# A minibinder against a YiiD C-terminal domain-containing protein

The binder covers a helix and the neighboring strands of the target, a YiiD C-terminal domain-containing protein from a Xanthomonadales bacterium. Small residues line much of this helix, while long, positively charged side chains stand at its end and on the strands.

Target sequence: MFNLEKLVAEMRETIPLTRSMALEGLRYDGNELILTVPLAPNVNDKGCAFGGSLACLATVTGWGLLRLALAEQGHAADLYIQDQQTRFLAPAWGRLYARCHWTSSEKATFLSAYAARGKARAAVHVACTSDDLEVCTMEARYAALTPGSNRPASQPAE

Starting binder, 76 residues: NENEERVIAIFFEAVKQVAKDLGVTEEPTAEVKRDKHGLLVGFLNGVGVDLDFDEDESDEEVFRDLYAIVKAILEQ

Modelled complex:
């Protein structure tokens, strides 16, 4: 069964940046995903968290929540981020955590739309914390598409 | 526009029919708004349903899809 451990393994295999960030899975309960990275490989020139690492951690956490939901239904959708807005609220000096949660109704809407139409969108909110302080938030929108319905990158972007 | 009005009407019909078919005693709250990108979204008990159907999708196809989505929401 596809699970948190398999998600992180897949990300580290297919998204090399997540290895450099030392991405780890903390918890998944079906409606909430928490991913985490240590500070050390993710520092900026001041020794606190690099904003790019926070944005990436938030992005893969939202992506991961949707990826797990699709896998639970046996769907092999292509999943893309469409847009995001990240706000940096405070410097982070400890381990970084990203949490993304949705209600069962929001999850059902996403999965049923995909099952009915071969496509679905979801907007998510990701909260990033360090030392129990909210240091960053991300609002993002993702699209799940039937595999192969979006042309390969060898063609101009549509 | 006419296509959006058509889809909105079908959304409300699907909500009514699903509620009837499931025997829901509390009337669902349903409304339609545009999101920050101008896209039409139906809200059912506060849960957003994308209403981006094309003109060439028949009333029957739109209803079938919306029925399935609304049913999934109301069964929660």
């Amino acid at each position: 069964m596809f699970n948190l451990e398999k998600l992180v393994a897949e990300m580290r295999e297919t998204i090399p940046l997540t290895r450099s960030m030392a991405l780890e899975g903390l918890r998944y309960d079906g409606n909430e995903l928490i991913l985490t990275v240590p500070l050390a490989p993710n520092v900026n020139d001041k020794g606190c968290a690099f904003g790019g690492s926070l944005a990436c951690l938030a992005t893969v956490t939202g992506w991961g929540l949707l990826r797990l939901a699709l896998a639970e239904q046996g769907h092999a959708a292509d999943l893309y981020i469409q847009d995001q807005q990240t706000r940096f609220l405070a410097p982070a000096w400890g381990r970084l955590y990203a949490r993304c949660h949705w209600t069962s109704s929001e999850k059902a809407t996403f999965l049923s739309a995909y099952a009915a139409r071969g496509k679905a969108r979801a907007a998510v909110h990701v909260a990033c914390t360090s030392d129990d302080l909210e240091v960053c938030t991300m609002e993002a929108r993702y699209a799940a598409l039937t595999p192969g319905s979006n042309r390969p990158a060898s063609q101009p972007a549509e | 526009n006419e296509n959006e009005e058509r889809v909105i009407a079908i959304f409300f019909e699907a909500v009514k029919q699903v509620a009837k078919d499931l025997g829901v005693t509390e009337e669902p709250t349903a409304e339609v708004k545009r999101d920050k990108h101008g896209l039409l979204v139906g809200f059912l008990n506060g849960v957003g349903v994308d209403l981006d159907f094309d003109e060439d999708e028949s009333d029957e196809e739109v209803f079938r899809d919306l029925y399935a989505i609304v049913k999934a929401i109301l069964e929660q």

Every structure and outcome here is a computed prediction, and none is a laboratory measurement. Each design makes one or two substitutions in the template, the best binder so far, and is compared with it. The starting binder is the first template.

## 1. L39A and I69H

The variant with L39A and I69H is predicted to bind much less strongly. In the template, binder Leu39, on the second strand, grazes target Arg121 and Arg141, while Ile69, on the second helix, rests against target Ser112 and Ala113. The variant cannot be placed reliably, so its contacts are unknown. A polar ring may suit Ile69's site poorly, but either substitution could be responsible.

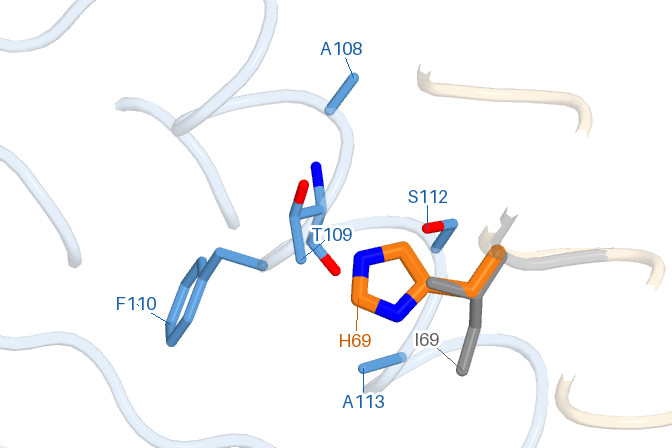
I69H overlaid on the template's pose near target Thr109, Ser112 and Ala113, with the old side chain gray, the new one orange and target residues blue. These views use one predicted model apiece and draw its polar contacts as dashes; some don't hold up in repeat predictions, and the text doesn't count them.

## 2. H37Y and I69L

Bottom line on H37Y and I69L: far poorer predicted binding. The binder's loop residue His37 lies against target Arg141, and tyrosine puts a larger ring there. Leucine keeps position 69 hydrophobic but moves its branch point. With no dependable pose, the effects of these shape changes cannot be separated.

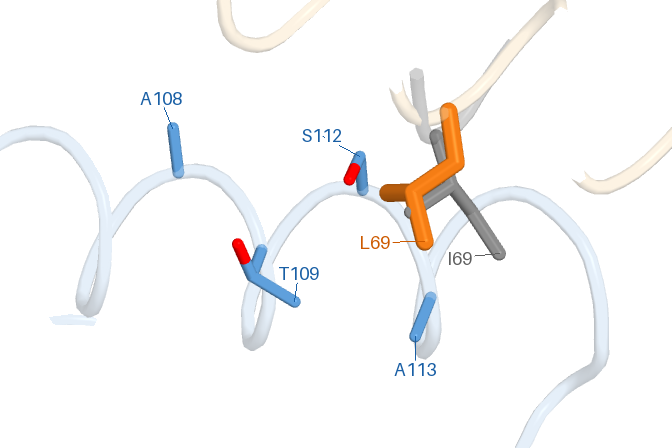
I69L overlaid on the template's pose near target Thr109, Ser112 and Ala113.

## 3. V49I

When V49I is introduced into the template, predicted binding declines sharply. Binder Val49, on the third strand, only brushes target Thr109. Adding a single methylene leaves the binder's placement uncertain, a result that so slight a contact does not explain.

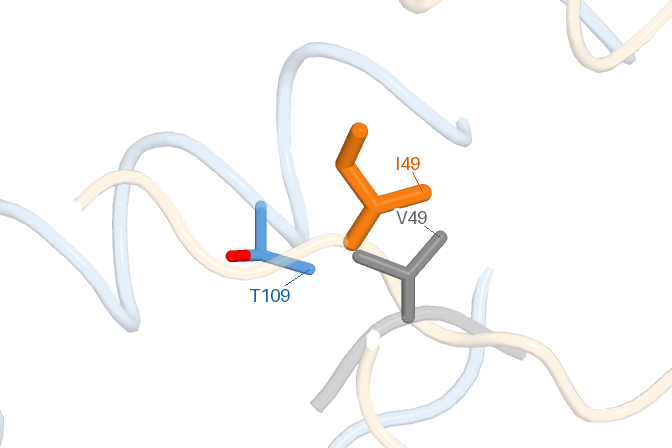
V49I beside target Thr109.

## 4. D35G and I69L

For this binder, D35G with I69L is predicted to hinder binding severely. Binder Asp35, on the first strand, lies just within reach of target Arg141. Glycine removes its charge and loosens the backbone, while leucine again reshapes the contact with target Ser112 and Ala113. No reliable pose emerges. Suspicion falls on the recurring I69L, but it has not been tested alone.

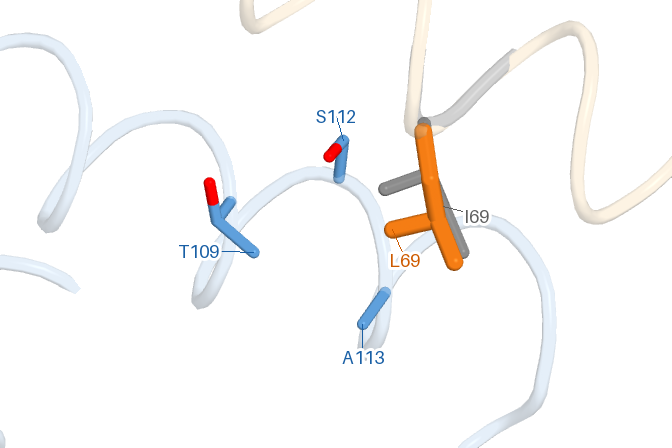
I69L overlaid on the template's pose beside target Thr109, Ser112 and Ala113.

## 5. D50S and I69P

Modeling suggests that, upon D50S and I69P, the binder loses much of its affinity. Binder Asp50, on the third strand, forms a salt bridge with target Arg121 that serine cannot make. Proline at 69 lacks the backbone hydrogen donor a helix needs. Either could account for the loss, and the complex is too uncertain to say which.

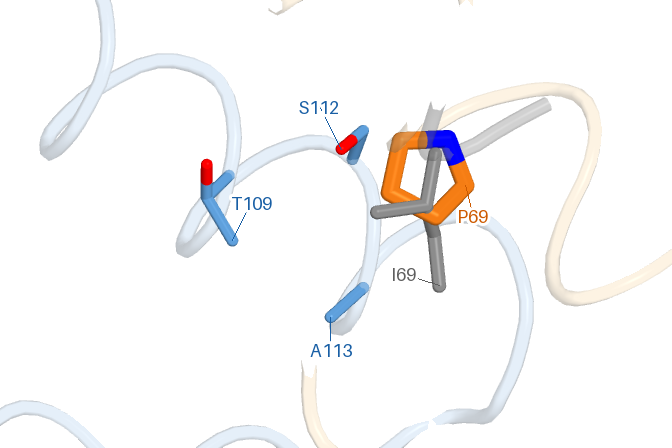
I69P overlaid on the template's pose near target Thr109, Ser112 and Ala113.

## 6. D65A

The D65A variant is expected to bind much less strongly. Binder Asp65, on the second helix, leans against target Ala116 and Arg117. The variant has no trustworthy pose, but a plausible reading is that alanine is too short to maintain this contact.

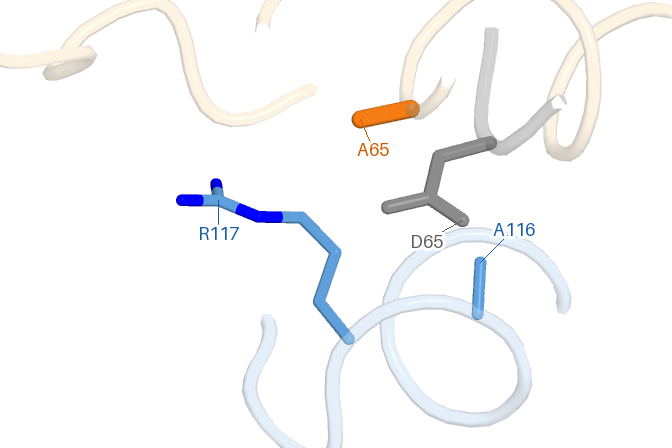
D65A beside target Ala116 and Arg117.

## 7. D35Q

Bottom line on D35Q: far poorer predicted binding, and no settled pose. Binder Asp35 makes only glancing contact with target Arg141, yet glutamine, longer and neutral, may forfeit an attraction to that arginine. The sensitivity of this position also means that I69L need not explain design 4.

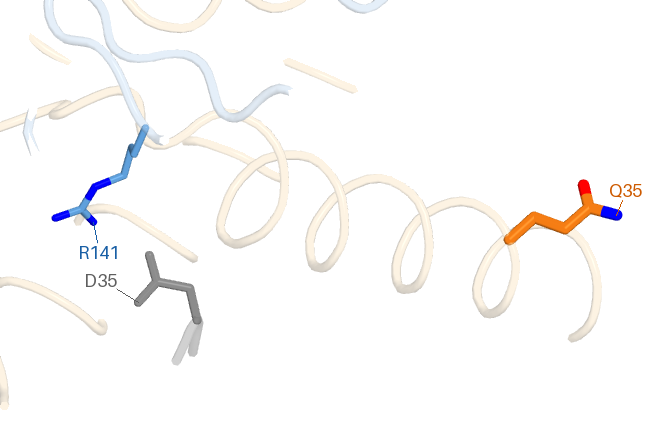
D35Q overlaid on the template's pose near target Arg141.

## 8. D65E and A72I

When D65E and A72I enter the template, predicted binding declines steeply. Glutamate keeps the charge facing target Ala116 and Arg117 but extends it. Binder Ala72, farther along the same helix, skims target Ala108 and Ser112, where isoleucine may be too bulky. The variant's position is unresolved, and neither substitution is isolated.

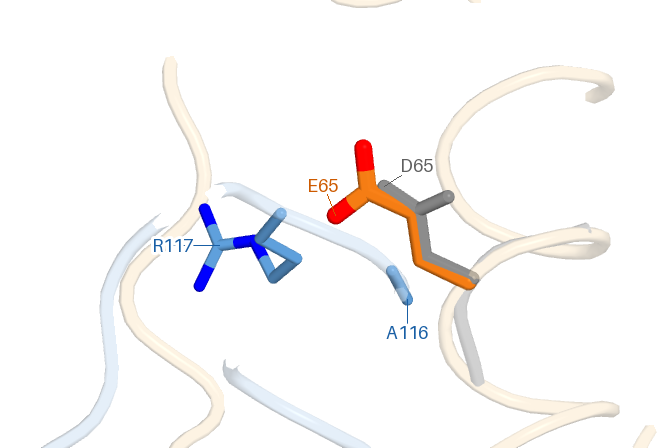
D65E overlaid on the template's pose near target Ala116 and Arg117.

## 9. D52E

For this binder, D52E is predicted to hinder binding. The binder's loop residue Asp52 forms a backbone hydrogen bond to target Arg117 and salt bridges with Arg117 and Arg121. Glutamate keeps the charge, yet the pose becomes uncertain, suggesting that the reach of the carboxylate matters too.

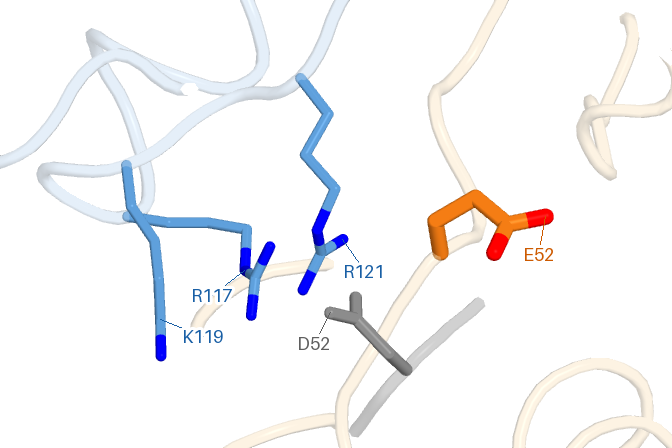
D52E among target Arg117, Lys119 and Arg121.

## 10. D52Y and D65V

Modeling suggests that, upon D52Y and D65V, the binder loses a great deal of affinity. Both substitutions remove a negative charge beside target Arg117, and tyrosine cannot reproduce the salt bridges of binder Asp52. That is a likely cause, although valine may contribute and no firm pose is available to check.

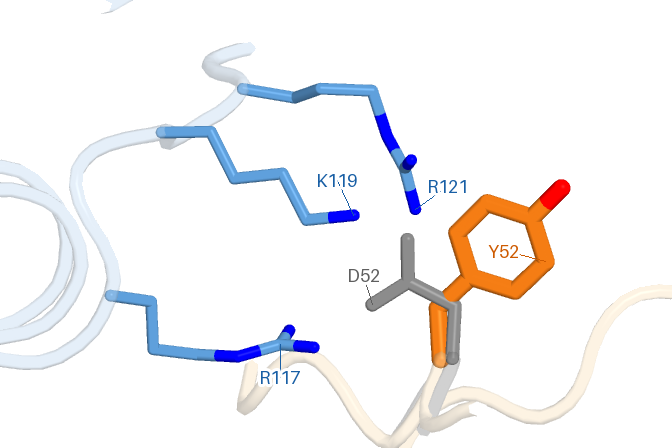
D52Y overlaid on the template's pose near target Arg117, Lys119 and Arg121.

## 11. L39E and V49I

The variant with L39E and V49I is predicted to bind much more strongly. Where binder Leu39 only grazed target Arg121 and Arg141, Glu39 forms salt bridges with both. Ile49 brushes target Thr109 much as valine did. Elsewhere, binder Val47 gains contact with Thr109, and binder Glu57 loses its salt bridge with target Arg117.

Because V49I alone fared badly, the gain points to L39E, which plausibly supplies a countercharge that leucine could not. Both substitutions pass into the new template.

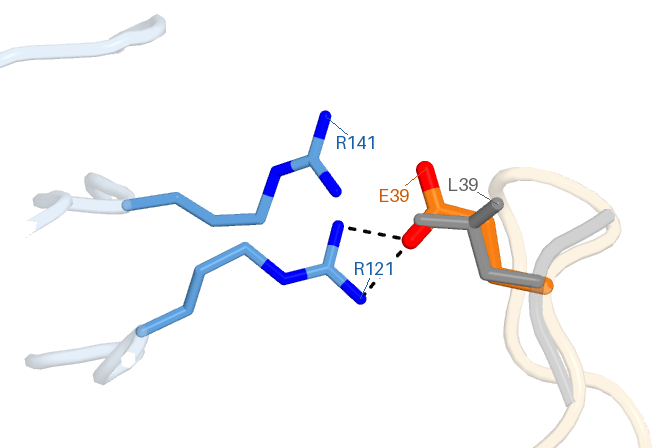
L39E beside target Arg121 and Arg141.

## 12. V47T and V70I

Bottom line on V47T and V70I: improved predicted binding. On the binder's third strand, Val47 touches target Ser105 and Thr109, whereas Thr47 keeps only Ser105. Position 70, on the second helix, has no persistent target contact before or after. A hydroxyl may suit the polar surroundings of 47, or isoleucine may steady the fold, but the contacts do not explain the gain. This design becomes the template.

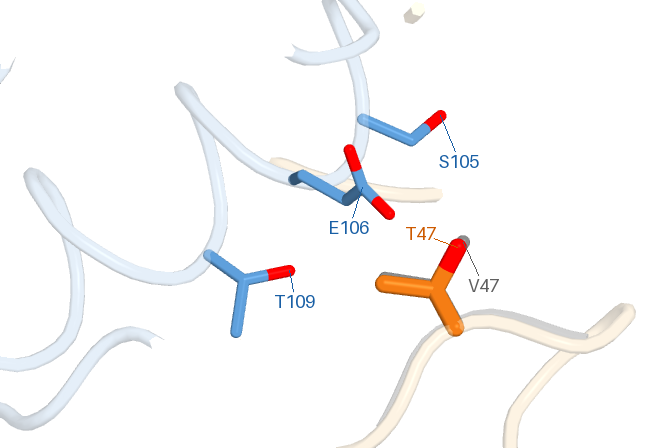
V47T near target Ser105, Glu106 and Thr109.

## 13. G48A and A68P

When G48A and A68P are introduced, predicted binding declines sharply. Both binder positions keep their faint contacts, 48 on the third strand with target Thr109, and 68 on the second helix with Ser112 and Ala116. Binder Asp65 loses target Ala116, and Gln76 trades target Ala108 for Ser105. Binder Asp35 gains a salt bridge with target Arg141, and Asp50 settles against Arg121, without making up the loss. Proline may distort the helix, though G48A cannot be cleared.

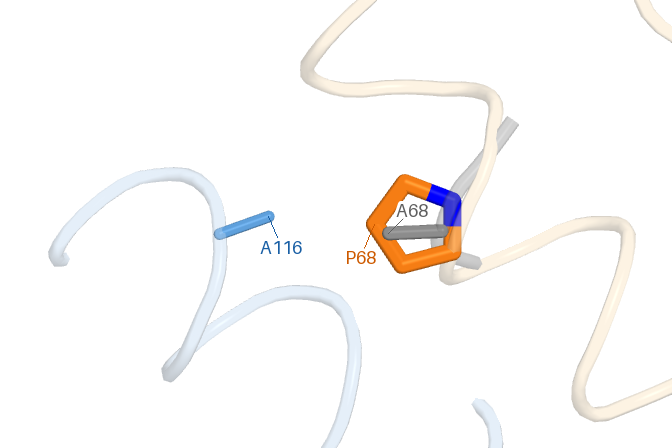
A68P beside target Ala116.

## 14. D50E and F53H

For this binder, D50E with F53H is expected to hinder binding greatly. Glutamate lengthens the acid that pairs with target Arg121. Histidine replaces the binder's loop residue Phe53, which lies against target Arg117, with a smaller, more polar ring. Either might disturb the fit around these arginines, and the variant cannot be positioned with confidence.

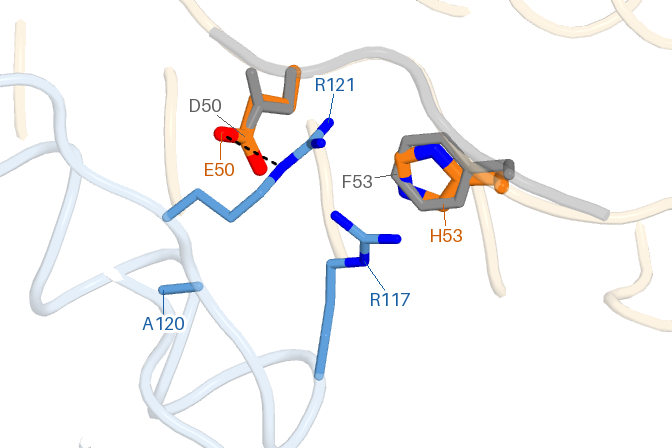
D50E and F53H near target Arg117, Ala120 and Arg121.

## 15. D65Y and I73N

Modeling suggests that, upon D65Y and I73N, the binder retains about the same affinity. Binder Tyr65 keeps aspartate's contacts with target Ala116 and Arg117, so a charge here appears dispensable in this setting. On the same helix, Asn73 hydrogen-bonds to target Thr109, which Ile73 simply rested against. Binder Thr47 shifts from target Ser105 to Glu106 and Thr109, and Ile69 exchanges target Ser112 for Thr109. The substitutions may be individually neutral or may offset each other, and neither is kept.

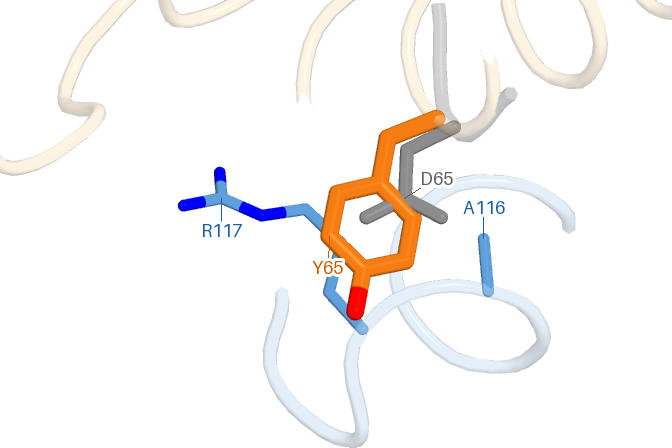
D65Y beside target Ala116 and Arg117.

## 16. D52F and F53M

The variant with D52F and F53M is predicted to bind far less strongly. In the current template, binder Asp52 pairs with target Arg117 and Lys119 and keeps its backbone hydrogen bond to Arg117. Phenylalanine removes the charge, while methionine removes the neighboring ring that lies against Arg117. No credible pose remains, as with the earlier replacements of Asp52, though F53M may share the blame.

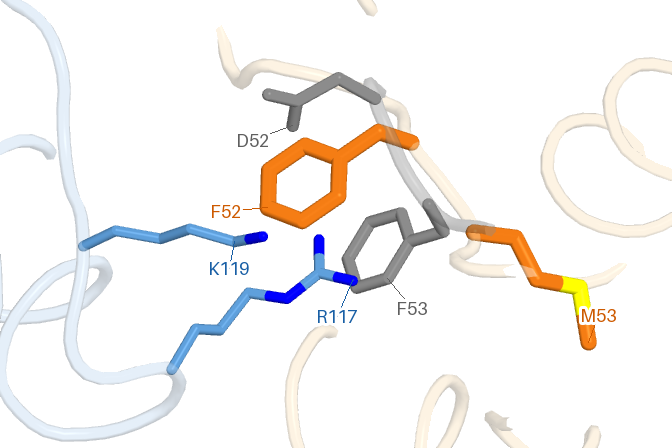
D52F and F53M near target Arg117 and Lys119.

## 17. E39A and I69E

Bottom line on E39A and I69E: much poorer predicted binding. Binder Ala39 loses the salt bridges to target Arg121 and Arg141 and has no lasting contact. Glu69 still touches target Ser112, now with a hydrogen bond, gives up Ala113 for Ala116, and forms a salt bridge with Arg117.

The whole binder shifts. Its His37 leaves target Arg141 for Ala123 and Val124, its Thr47 loses target Ser105, and its Lys36 pairs with target Glu106. The new contacts apparently cannot replace the old arrangement, consistent with an anchoring role for Glu39, although I69E may also drive the shift.

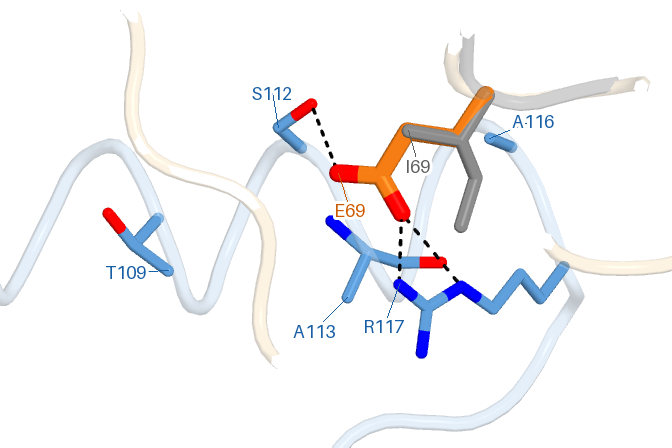
I69E near target Ser112, Ala113, Ala116 and Arg117, with the old binder overlaid on the new pose.

## 18. A72R and Q76R

When A72R and Q76R are added to the template, predicted binding declines markedly. Binder Ala72 sits close to target Ala108 and Ser112, and the terminal Gln76 rests against Ser104 and Ala108. Arginines may crowd this patch, and they bring positive charge to an already basic face. Both explanations are tentative, since the variant has no dependable pose.

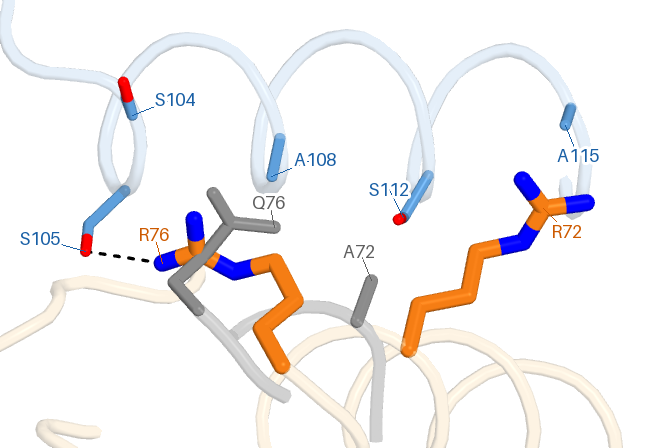
Q76R and A72R near target Ser104, Ser105, Ala108 and Ser112.

## 19. I73T

For this binder, I73T is predicted to help binding. Binder Thr73 hydrogen-bonds to target Thr109, where isoleucine offered only nonpolar contact. Binder Thr47 also gains contact with target Glu106, Asp50 with Arg121, and Ile69 with Thr109. Asparagine made a hydrogen bond here too, without a net gain alongside D65Y, so threonine's compact, branched shape may also matter. The substitution is kept.

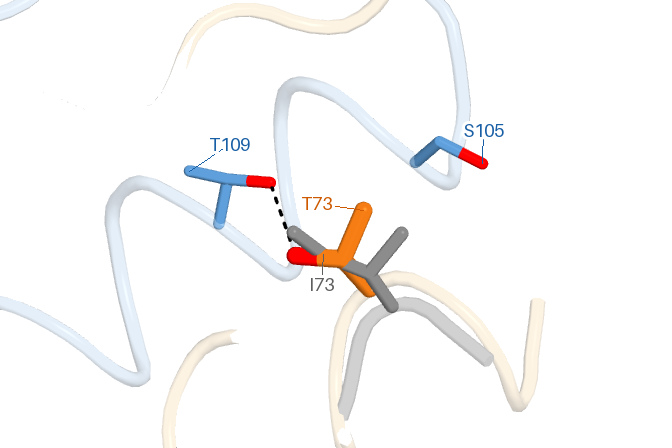
I73T near target Ser105 and Thr109.

## What this target wants from a binder

Design 19 is the best overall, carrying L39E, V47T, V49I, V70I and I73T. Its interface is modeled with confidence, and its predicted binding is far better than that of the starting binder.

Final binder: NENEERVIAIFFEAVKQVAKDLGVTEEPTAEVKRDKHGELVGFLNGTGIDLDFDEDESDEEVFRDLYAIIKATLEQ

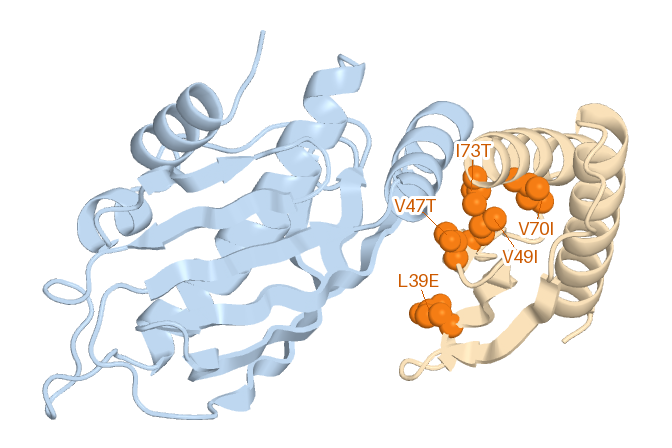
The final complex, with the target pale blue, the binder pale orange and the side chains that differ from the start as orange spheres.

The predictions favor acidic side chains of suitable length opposite the target's arginines. In the final model, binder Glu39 and Asp50 pair with target Arg121, and Asp52 with Arg117 and Arg121. Rings accompany these charges: binder Phe53 lies against Arg117, and His37 touches and hydrogen-bonds to Arg141.

Along the target helix, they favor a close fit with modest polar groups. Binder Ile69 covers target Thr109, Ser112 and Ala113, while Thr73 hydrogen-bonds to Thr109. Binder Thr47 meets target Ser105 and Glu106, and Gln76 meets Ser104, Ser105 and Ala108. Position 65 appears to need enough side chain to reach target Ala116 and Arg117.

The predictions most directly discourage lengthening binder Asp52, trimming Asp65 to alanine, replacing Asp35 with glutamine, and making V49I without Glu39. With less certainty, because the substitutions came in pairs, they also discourage replacing Ile69, removing the acids at 39, 50 or 52, enlarging Ala72, and putting proline in the second helix.